Designing a minibinder against ribosomal silencing factor RsfS

The target is bacterial ribosomal silencing factor RsfS.

Target sequence: MKRSHGKQGETKKVKEISALEKALLCAQVAAAHKAEDPTIYQVDEIITYTDYVVICAGRSTRHVQGITGYIEEALVQRRVKPMGVEGLTEGHWVLLDFNDVIVHVFYQPMRAFYDLEGLWFEARQIEFPETGGAD

Starting binder: SNEEKLRRVEPLIEYLKDLIEELENNPGFSPGILEYVKKLLEAMKDYYEKVKRKVEEERRERQ

Predicted starting complex, target first:
Amino acid sequence: MKRSHGKQGETKKVKEISALEKALLCAQVAAAHKAEDPTIYQVDEIITYTDYVVICAGRSTRHVQGITGYIEEALVQRRVKPMGVEGLTEGHWVLLDFNDVIVHVFYQPMRAFYDLEGLWFEARQIEFPETGGAD
Amino acid sequence: SNEEKLRRVEPLIEYLKDLIEELENNPGFSPGILEYVKKLLEAMKDYYEKVKRKVEEERRERQ
């Protein structure tokens, strides 16, 4: 049951969400759970493995673990399961692999220490509502 | 500054190298994430070289 590029036949089925919709959901859930500065980069022309990268940070390793869990829950409710999760036990730098979206959840001091986002400064950033109306 | 960027990128490159080694030595990790991190490392090395060239240019022009 693959997504279609769709056009017709959106009658009874639950539609599979797009890569952009996955990235937006990840960032909005992170924001709703007090993650610091969730940011979406469109990277499909830079790194061929994925289409979007979402980066955010937690204030503690436990907060990082919590943010990761909430993101996973939200995506599972949309029938999107992660293909892999690394770094969750330590909570220093978690990588979530949703295939067309990769999520980085940093412990805040590590994000501040490295210049990872310098690689992506020229990438398109995707704007999303910060209000997150989902209180 | 470009020199400060080098100082921050250098330890990140080392971290990514160590992470790749760790993932390769523990095959229970996700193969997709390993592939992603390898591509990220290569992109970061290219970025490092670009910044390094800018630093070298700035040194020639000013020193």
């Amino acid at each position: 049951m693959k997504r279609s590029h769709g056009k017709q036949g959106e009658t009874k089925k639950v539609k599979e969400i797009s890569a952009l919709e996955k990235a937006l959901l990840c960032a909005q859930v992170a924001a709703a759970h007090k993650a610091e500065d969730p940011t979406i980069y469109q990277v499909d022309e830079i790194i061929t493995y994925t289409d979007y990268v979402v980066i955010c940070a937690g204030r503690s390793t436990r907060h990082v673990q919590g943010i990761t869990g909430y993101i996973e829950e939200a995506l599972v409710q949309r029938r999107v399961k992660p293909m892999g999760v690394e770094g969750l036990t330590e909570g220093h730098w978690v990588l979530l692999d949703f295939n067309d979206v990769i999520v980085h959840v940093f412990y805040q001091p590590m994000r501040a220490f490295y210049d990872l986002e310098g690689l992506w400064f020229e990438a398109r950033q995707i704007e999303f509502p910060e209000t997150g109306g989902a209180d | 500054s470009n020199e400060e960027k080098l100082r921050r990128v250098e330890p990140l490159i080392e971290y990514l190298k160590d992470l790749i080694e760790e993932l390769e030595n523990n095959p229970g990790f996700s193969p997709g994430i390993l592939e992603y991190v390898k591509k990220l490392l290569e992109a970061m090395k290219d970025y490092y070289e670009k910044v390094k060239r800018k630093v070298e240019e700035e040194r020639r022009e000013r020193q």

All structures and binding outcomes here are computer predictions, not measurements.

Problem. Were the binder to carry Y47E, how would it be predicted to fare against the starting design?

Solution. Far worse. In the binder's second helix, Y47 hydrogen-bonds to target D115 and lies against G118 and L119. Glutamate only grazes target I46, and the pose shifts. A short, charged side chain probably cannot replace the ring on this patch.

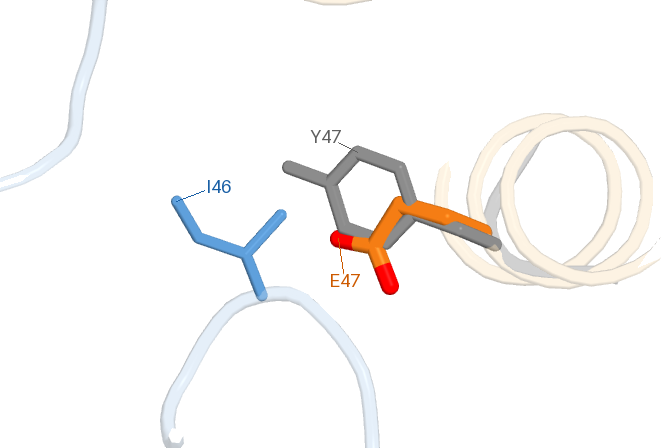
Y47E near target I46, with the old binder overlaid on the new pose; old side chains are gray, new ones orange and target residues blue. Throughout, dashed lines are the polar contacts of just the one model drawn; the text follows the consensus of the predictions, so the two can differ.

Problem. Determine whether predicted binding rises after K5I.

Solution. No, it falls steeply, and no reliable pose emerges. K5, in the first helix, only brushes target D115, so its contacts do not explain so large a loss.

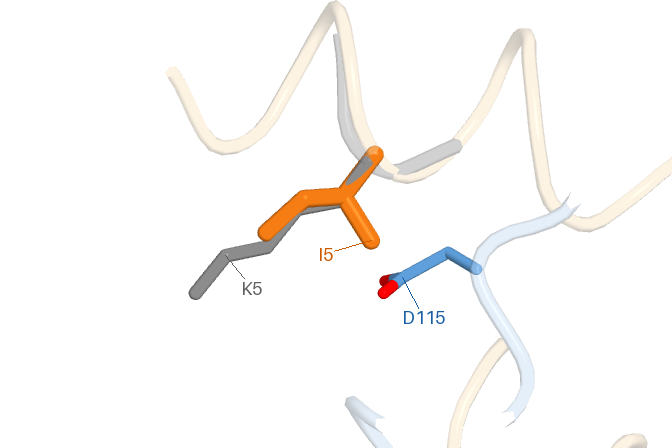
K5I and target D115, overlaid on the earlier pose.

Problem. Describe the change in predicted affinity from Y15P, K39R and M44W together.

Solution. It drops sharply, and the pose changes. Proline loses Y15's packing on target W93, M110 and Y114, and may disturb the first helix. R39 keeps target Y49 but loses I47, while W44 trades target L116 for I46 and W120. No single replacement can be blamed.

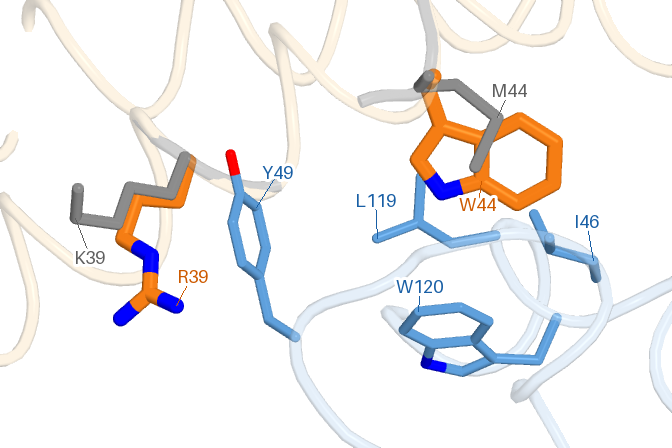
M44W and K39R with target I46, Y49, L119 and W120, the old binder overlaid on the new pose.

Problem. How would a binder carrying K39F be expected to fare?

Solution. Far worse. Phenylalanine meets target I47 and Y49 as lysine does, but binder E35 leaves Y49, and hydrogen bonds from binder R8 to target F113 and binder Y47 to target D115 vanish. The rigid ring may unsettle the wider fit.

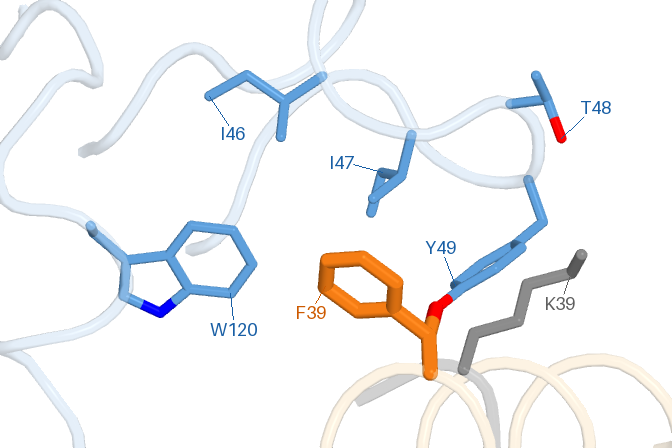
K39F beside target I47, T48 and Y49.

Problem. Does predicted binding rise after L12M, I33S and E35I?

Solution. No, it plunges, leaving no dependable pose. Beforehand, L12 rests on target W93, Y114 and L116, I33 on G84, V85, E86, L95 and D97, and E35 on Y49. Small, polar serine plausibly covers I33's patch poorly, though the three effects cannot be separated.

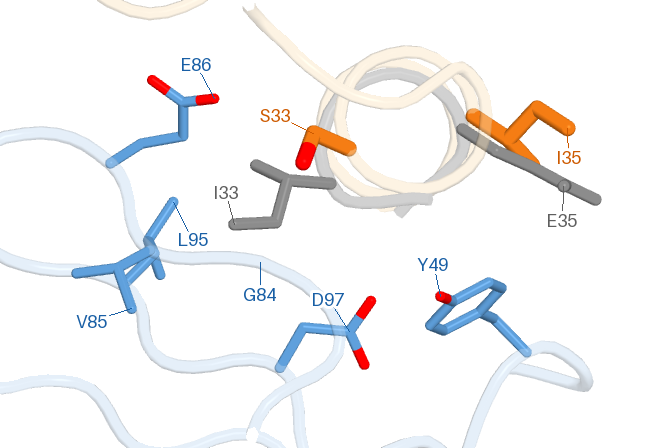
I33S and E35I with target Y49, G84 to E86, L95 and D97, overlaid on the earlier pose.

Problem. Describe what K39Q does to predicted affinity.

Solution. It rises, and K39Q is carried forward in the running best. Glutamine keeps lysine's packing on target I47 and Y49, adds T48, and hydrogen-bonds to the backbone of T48 and Y49. Binder Y36 also reaches target V53. Pairing with the loop's backbone seems to outweigh losing binder M44's contact with target L116 and binder Y47's bond to target D115.

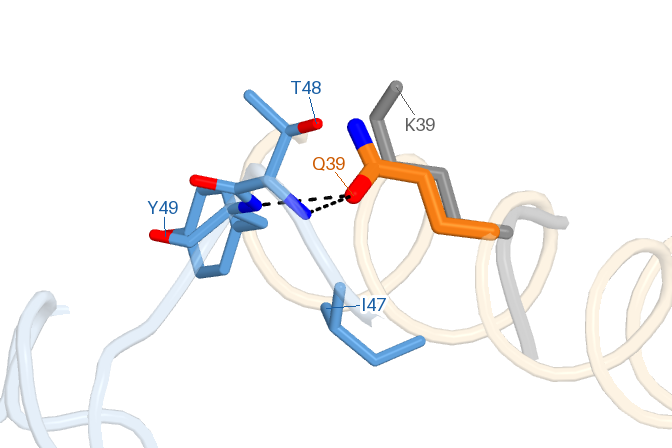
K39Q with target I47, T48 and Y49.

Problem. With L12F, L16F and F29L, how would the binder be predicted to compare with the running best?

Solution. Worse. F16 settles on target W93, which leucine only grazes, but F12 keeps just Y114, losing W93 and L116. In the binder's loop, L29 has less contact with target E86 than F29 does. The larger rings may crowd the first helix, although this round isolates nothing.

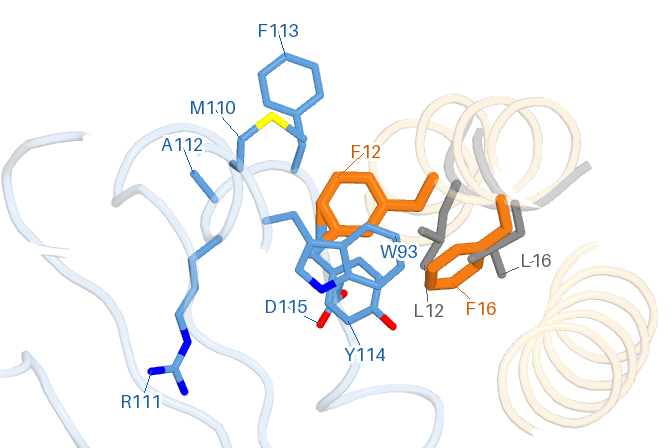
L12F and L16F with target W93 and M110 to D115.

Problem. Determine whether R8K increases predicted binding.

Solution. No, it stays about flat, so R8 remains. Lysine preserves the hydrogen bond to the target's A112 backbone and the packing on D115, adding F113 and Y114. Either long, positive side chain appears to serve.

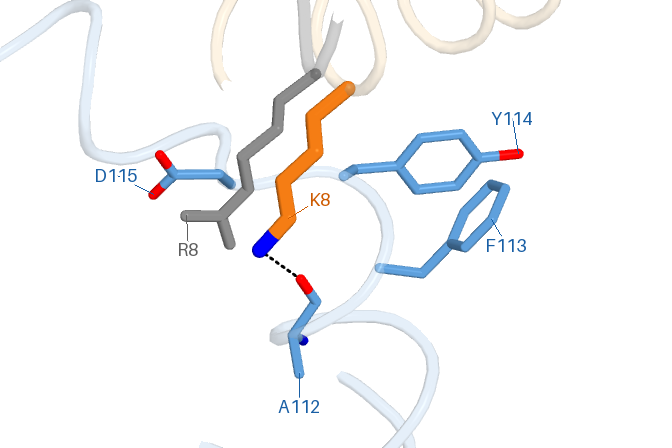
R8K with target A112 to D115.

Problem. How does predicted affinity respond to L16F, L23V and Y36T?

Solution. It falls heavily, with no trustworthy pose. L16 skims target W93 and L23 touches E86, whereas Y36 nestles among target I47, Y49, T50, V53, I102 and H104. Threonine is probably too short for that pocket, but the other replacements may contribute.

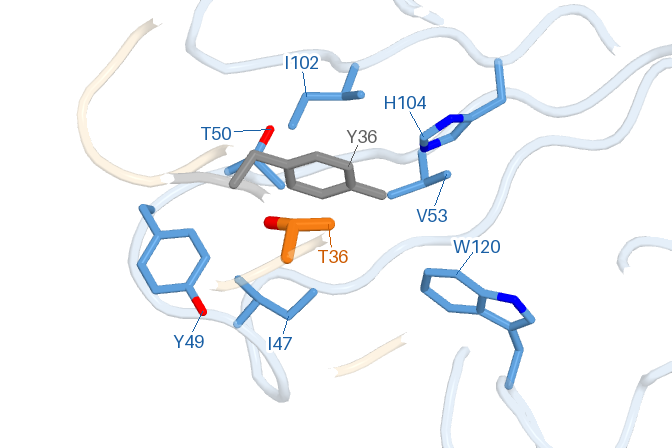
Y36T with target I47, Y49, T50, V53, I102 and H104.

Problem. Were the binder to carry Q39E, how would it likely fare?

Solution. Likely on par with the running best, which keeps Q39. Glutamate retains hydrogen bonds to the backbone of target T48 and Y49 and adds another to T48, while losing its packing on Y49. Reach and hydrogen bonding seem to matter more than neutrality.

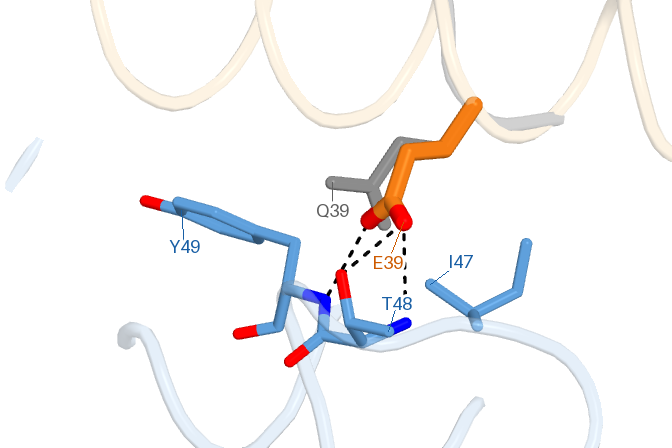
Q39E with target I47, T48 and Y49.

Problem. Determine whether predicted binding rises after F29H, I33K and M44L.

Solution. No, it falls a long way, and the pose becomes uncertain. F29 had covered target E86, and M44 target L119. Lysine puts a charge where I33 fits against target V85 and L95, a plausible but unisolated cause.

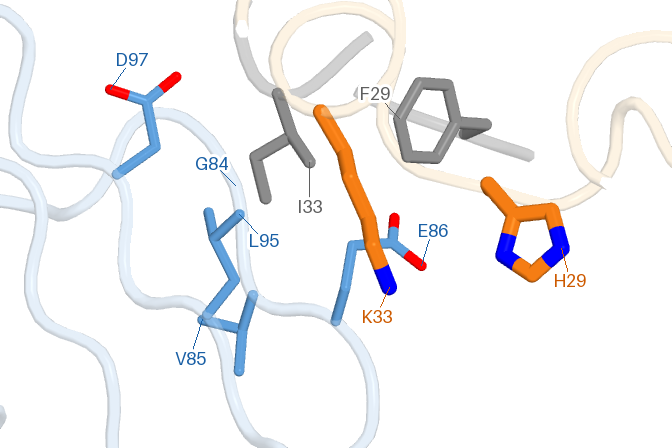
I33K and F29H with target G84 to E86, L95 and D97.

Problem. Describe the change in predicted affinity resulting from Y36F.

Solution. It falls. Phenylalanine touches the same pocket residues but lacks the hydroxyl that hydrogen-bonds to target H104. That bond appears valuable, since gains elsewhere, including binder Y47's restored bond to target D115, do not compensate.

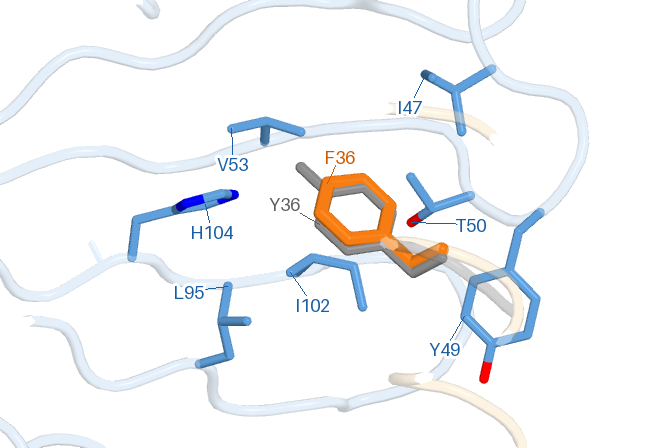
Y36F with target I47, Y49, T50, V53, I102 and H104.

Problem. How would K5R be expected to fare against the running best?

Solution. About equally, so K5 stays. Lysine now has no consistent target contact, and arginine merely brushes target D115. Given K5I, this position may prefer a polar or positive side chain for reasons beyond direct contact.

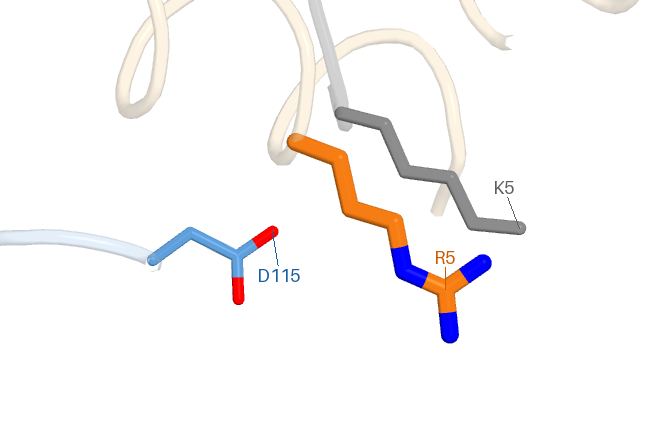
K5R near target D115.

Problem. Does Q39M raise predicted binding?

Solution. No, it lowers it greatly. Methionine touches only target I47 and cannot reproduce the backbone hydrogen bonds to T48 and Y49. Binder Y36 also slips from target I47, T50 and V53 toward L95, suggesting that Q39 helps seat it.

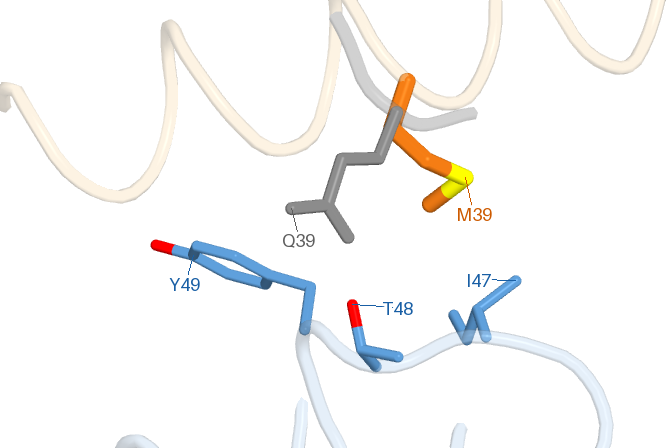
Q39M with target I47, T48 and Y49.

Problem. Describe the effect of G32A on predicted affinity.

Solution. It drops sharply. G32, early in the second helix, lightly touches target Y49 and D97. Alanine also grazes M83, while binder Y36 loses target V53. Even a methyl may hinder close approach, though these small changes hardly explain the size of the loss.

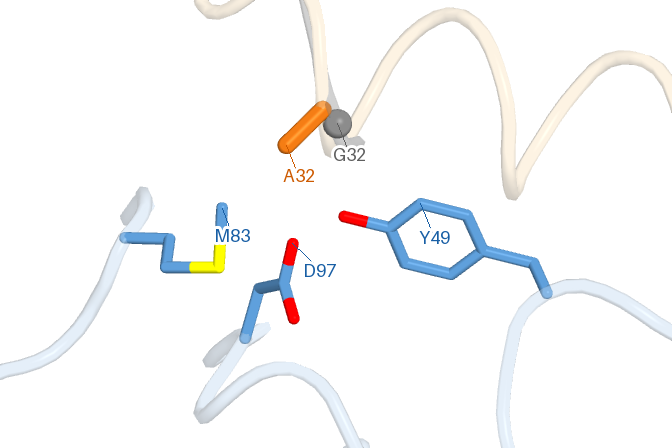
G32A with target Y49, M83 and D97.

Problem. Were the binder to carry P11A, F29A and M44A, how would it be predicted to fare?

Solution. Better, and all three join the running best. A11 keeps target F113 and adds Y114, A29 largely withdraws from E86, and A44 still meets L119. Binder L12 gains target L119 as binder A43 loses it, and binder R8 no longer packs on target D115. Removing proline may steady the first helix, but the gain belongs to the set.

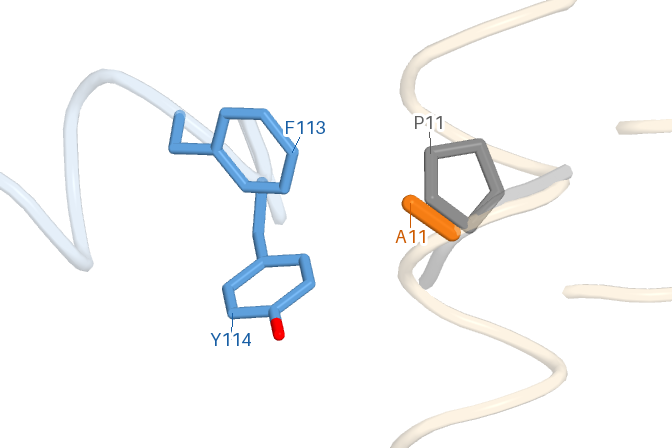
P11A with target F113 and Y114.

Problem. Determine whether predicted binding rises after A11T, L23F and Y36V.

Solution. No, it falls steeply. T11 loses target Y114, F23 only skims E86, and binder S30 loses its backbone hydrogen bond to E86. V36 touches target Y49, L95 and I102 but gives up I47, T50, V53 and H104. Underfilling that pocket is a likely contributor among several.

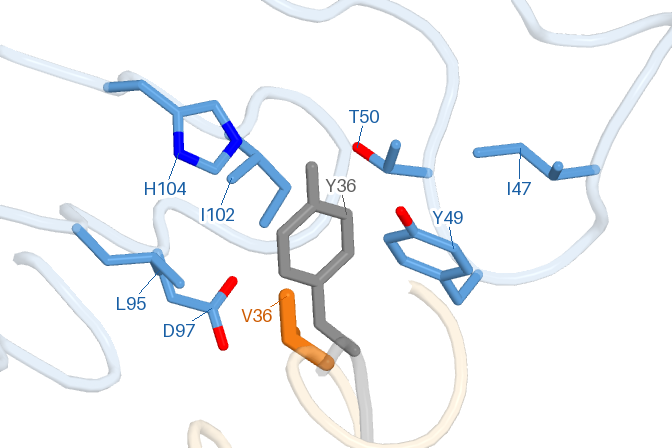
Y36V with target I47, Y49, T50, L95, I102 and H104.

The best design overall carries P11A, F29A, K39Q and M44A. It is predicted to bind far better than the start, with a confidently modelled interface.

Final binder: SNEEKLRRVEALIEYLKDLIEELENNPGASPGILEYVKQLLEAAKDYYEKVKRKVEEERRERQ

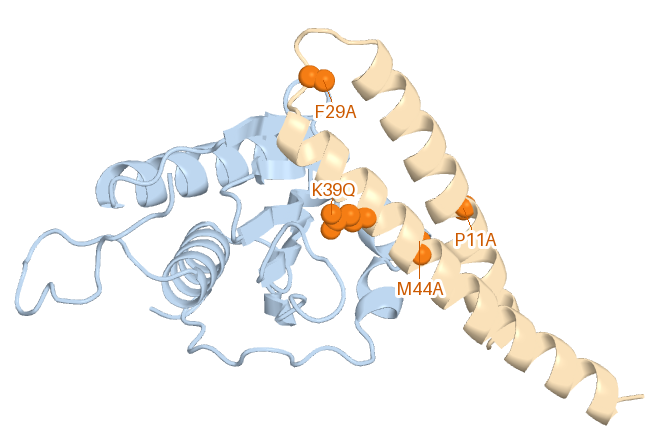
The final complex, with the target pale blue, the binder pale orange and side chains changed from the start as orange spheres.

What does this target want? The predictions favor tyrosine at binder position 36, filling the pocket and hydrogen-bonding to target H104, and glutamine or glutamate at 39, pairing with the backbone of target T48 and Y49. They favor glycine at 32 and keeping Y47 against target G118 and L119.

Less directly, they support hydrophobic I33 on target V85 and L95, and L12 and Y15 on the patch around target W93 and Y114. Binder L40, never varied, covers target L116 and W120. Alanines at binder positions 11, 29 and 44 are favored together, and lysine or arginine suits 5 and 8.

The predictions argue against phenylalanine or methionine at 39, losing the hydroxyl at 36, alanine at 32, glutamate at 47 and isoleucine at 5. On evidence from combined replacements only, they also discourage short side chains at 36 and polar ones at 33.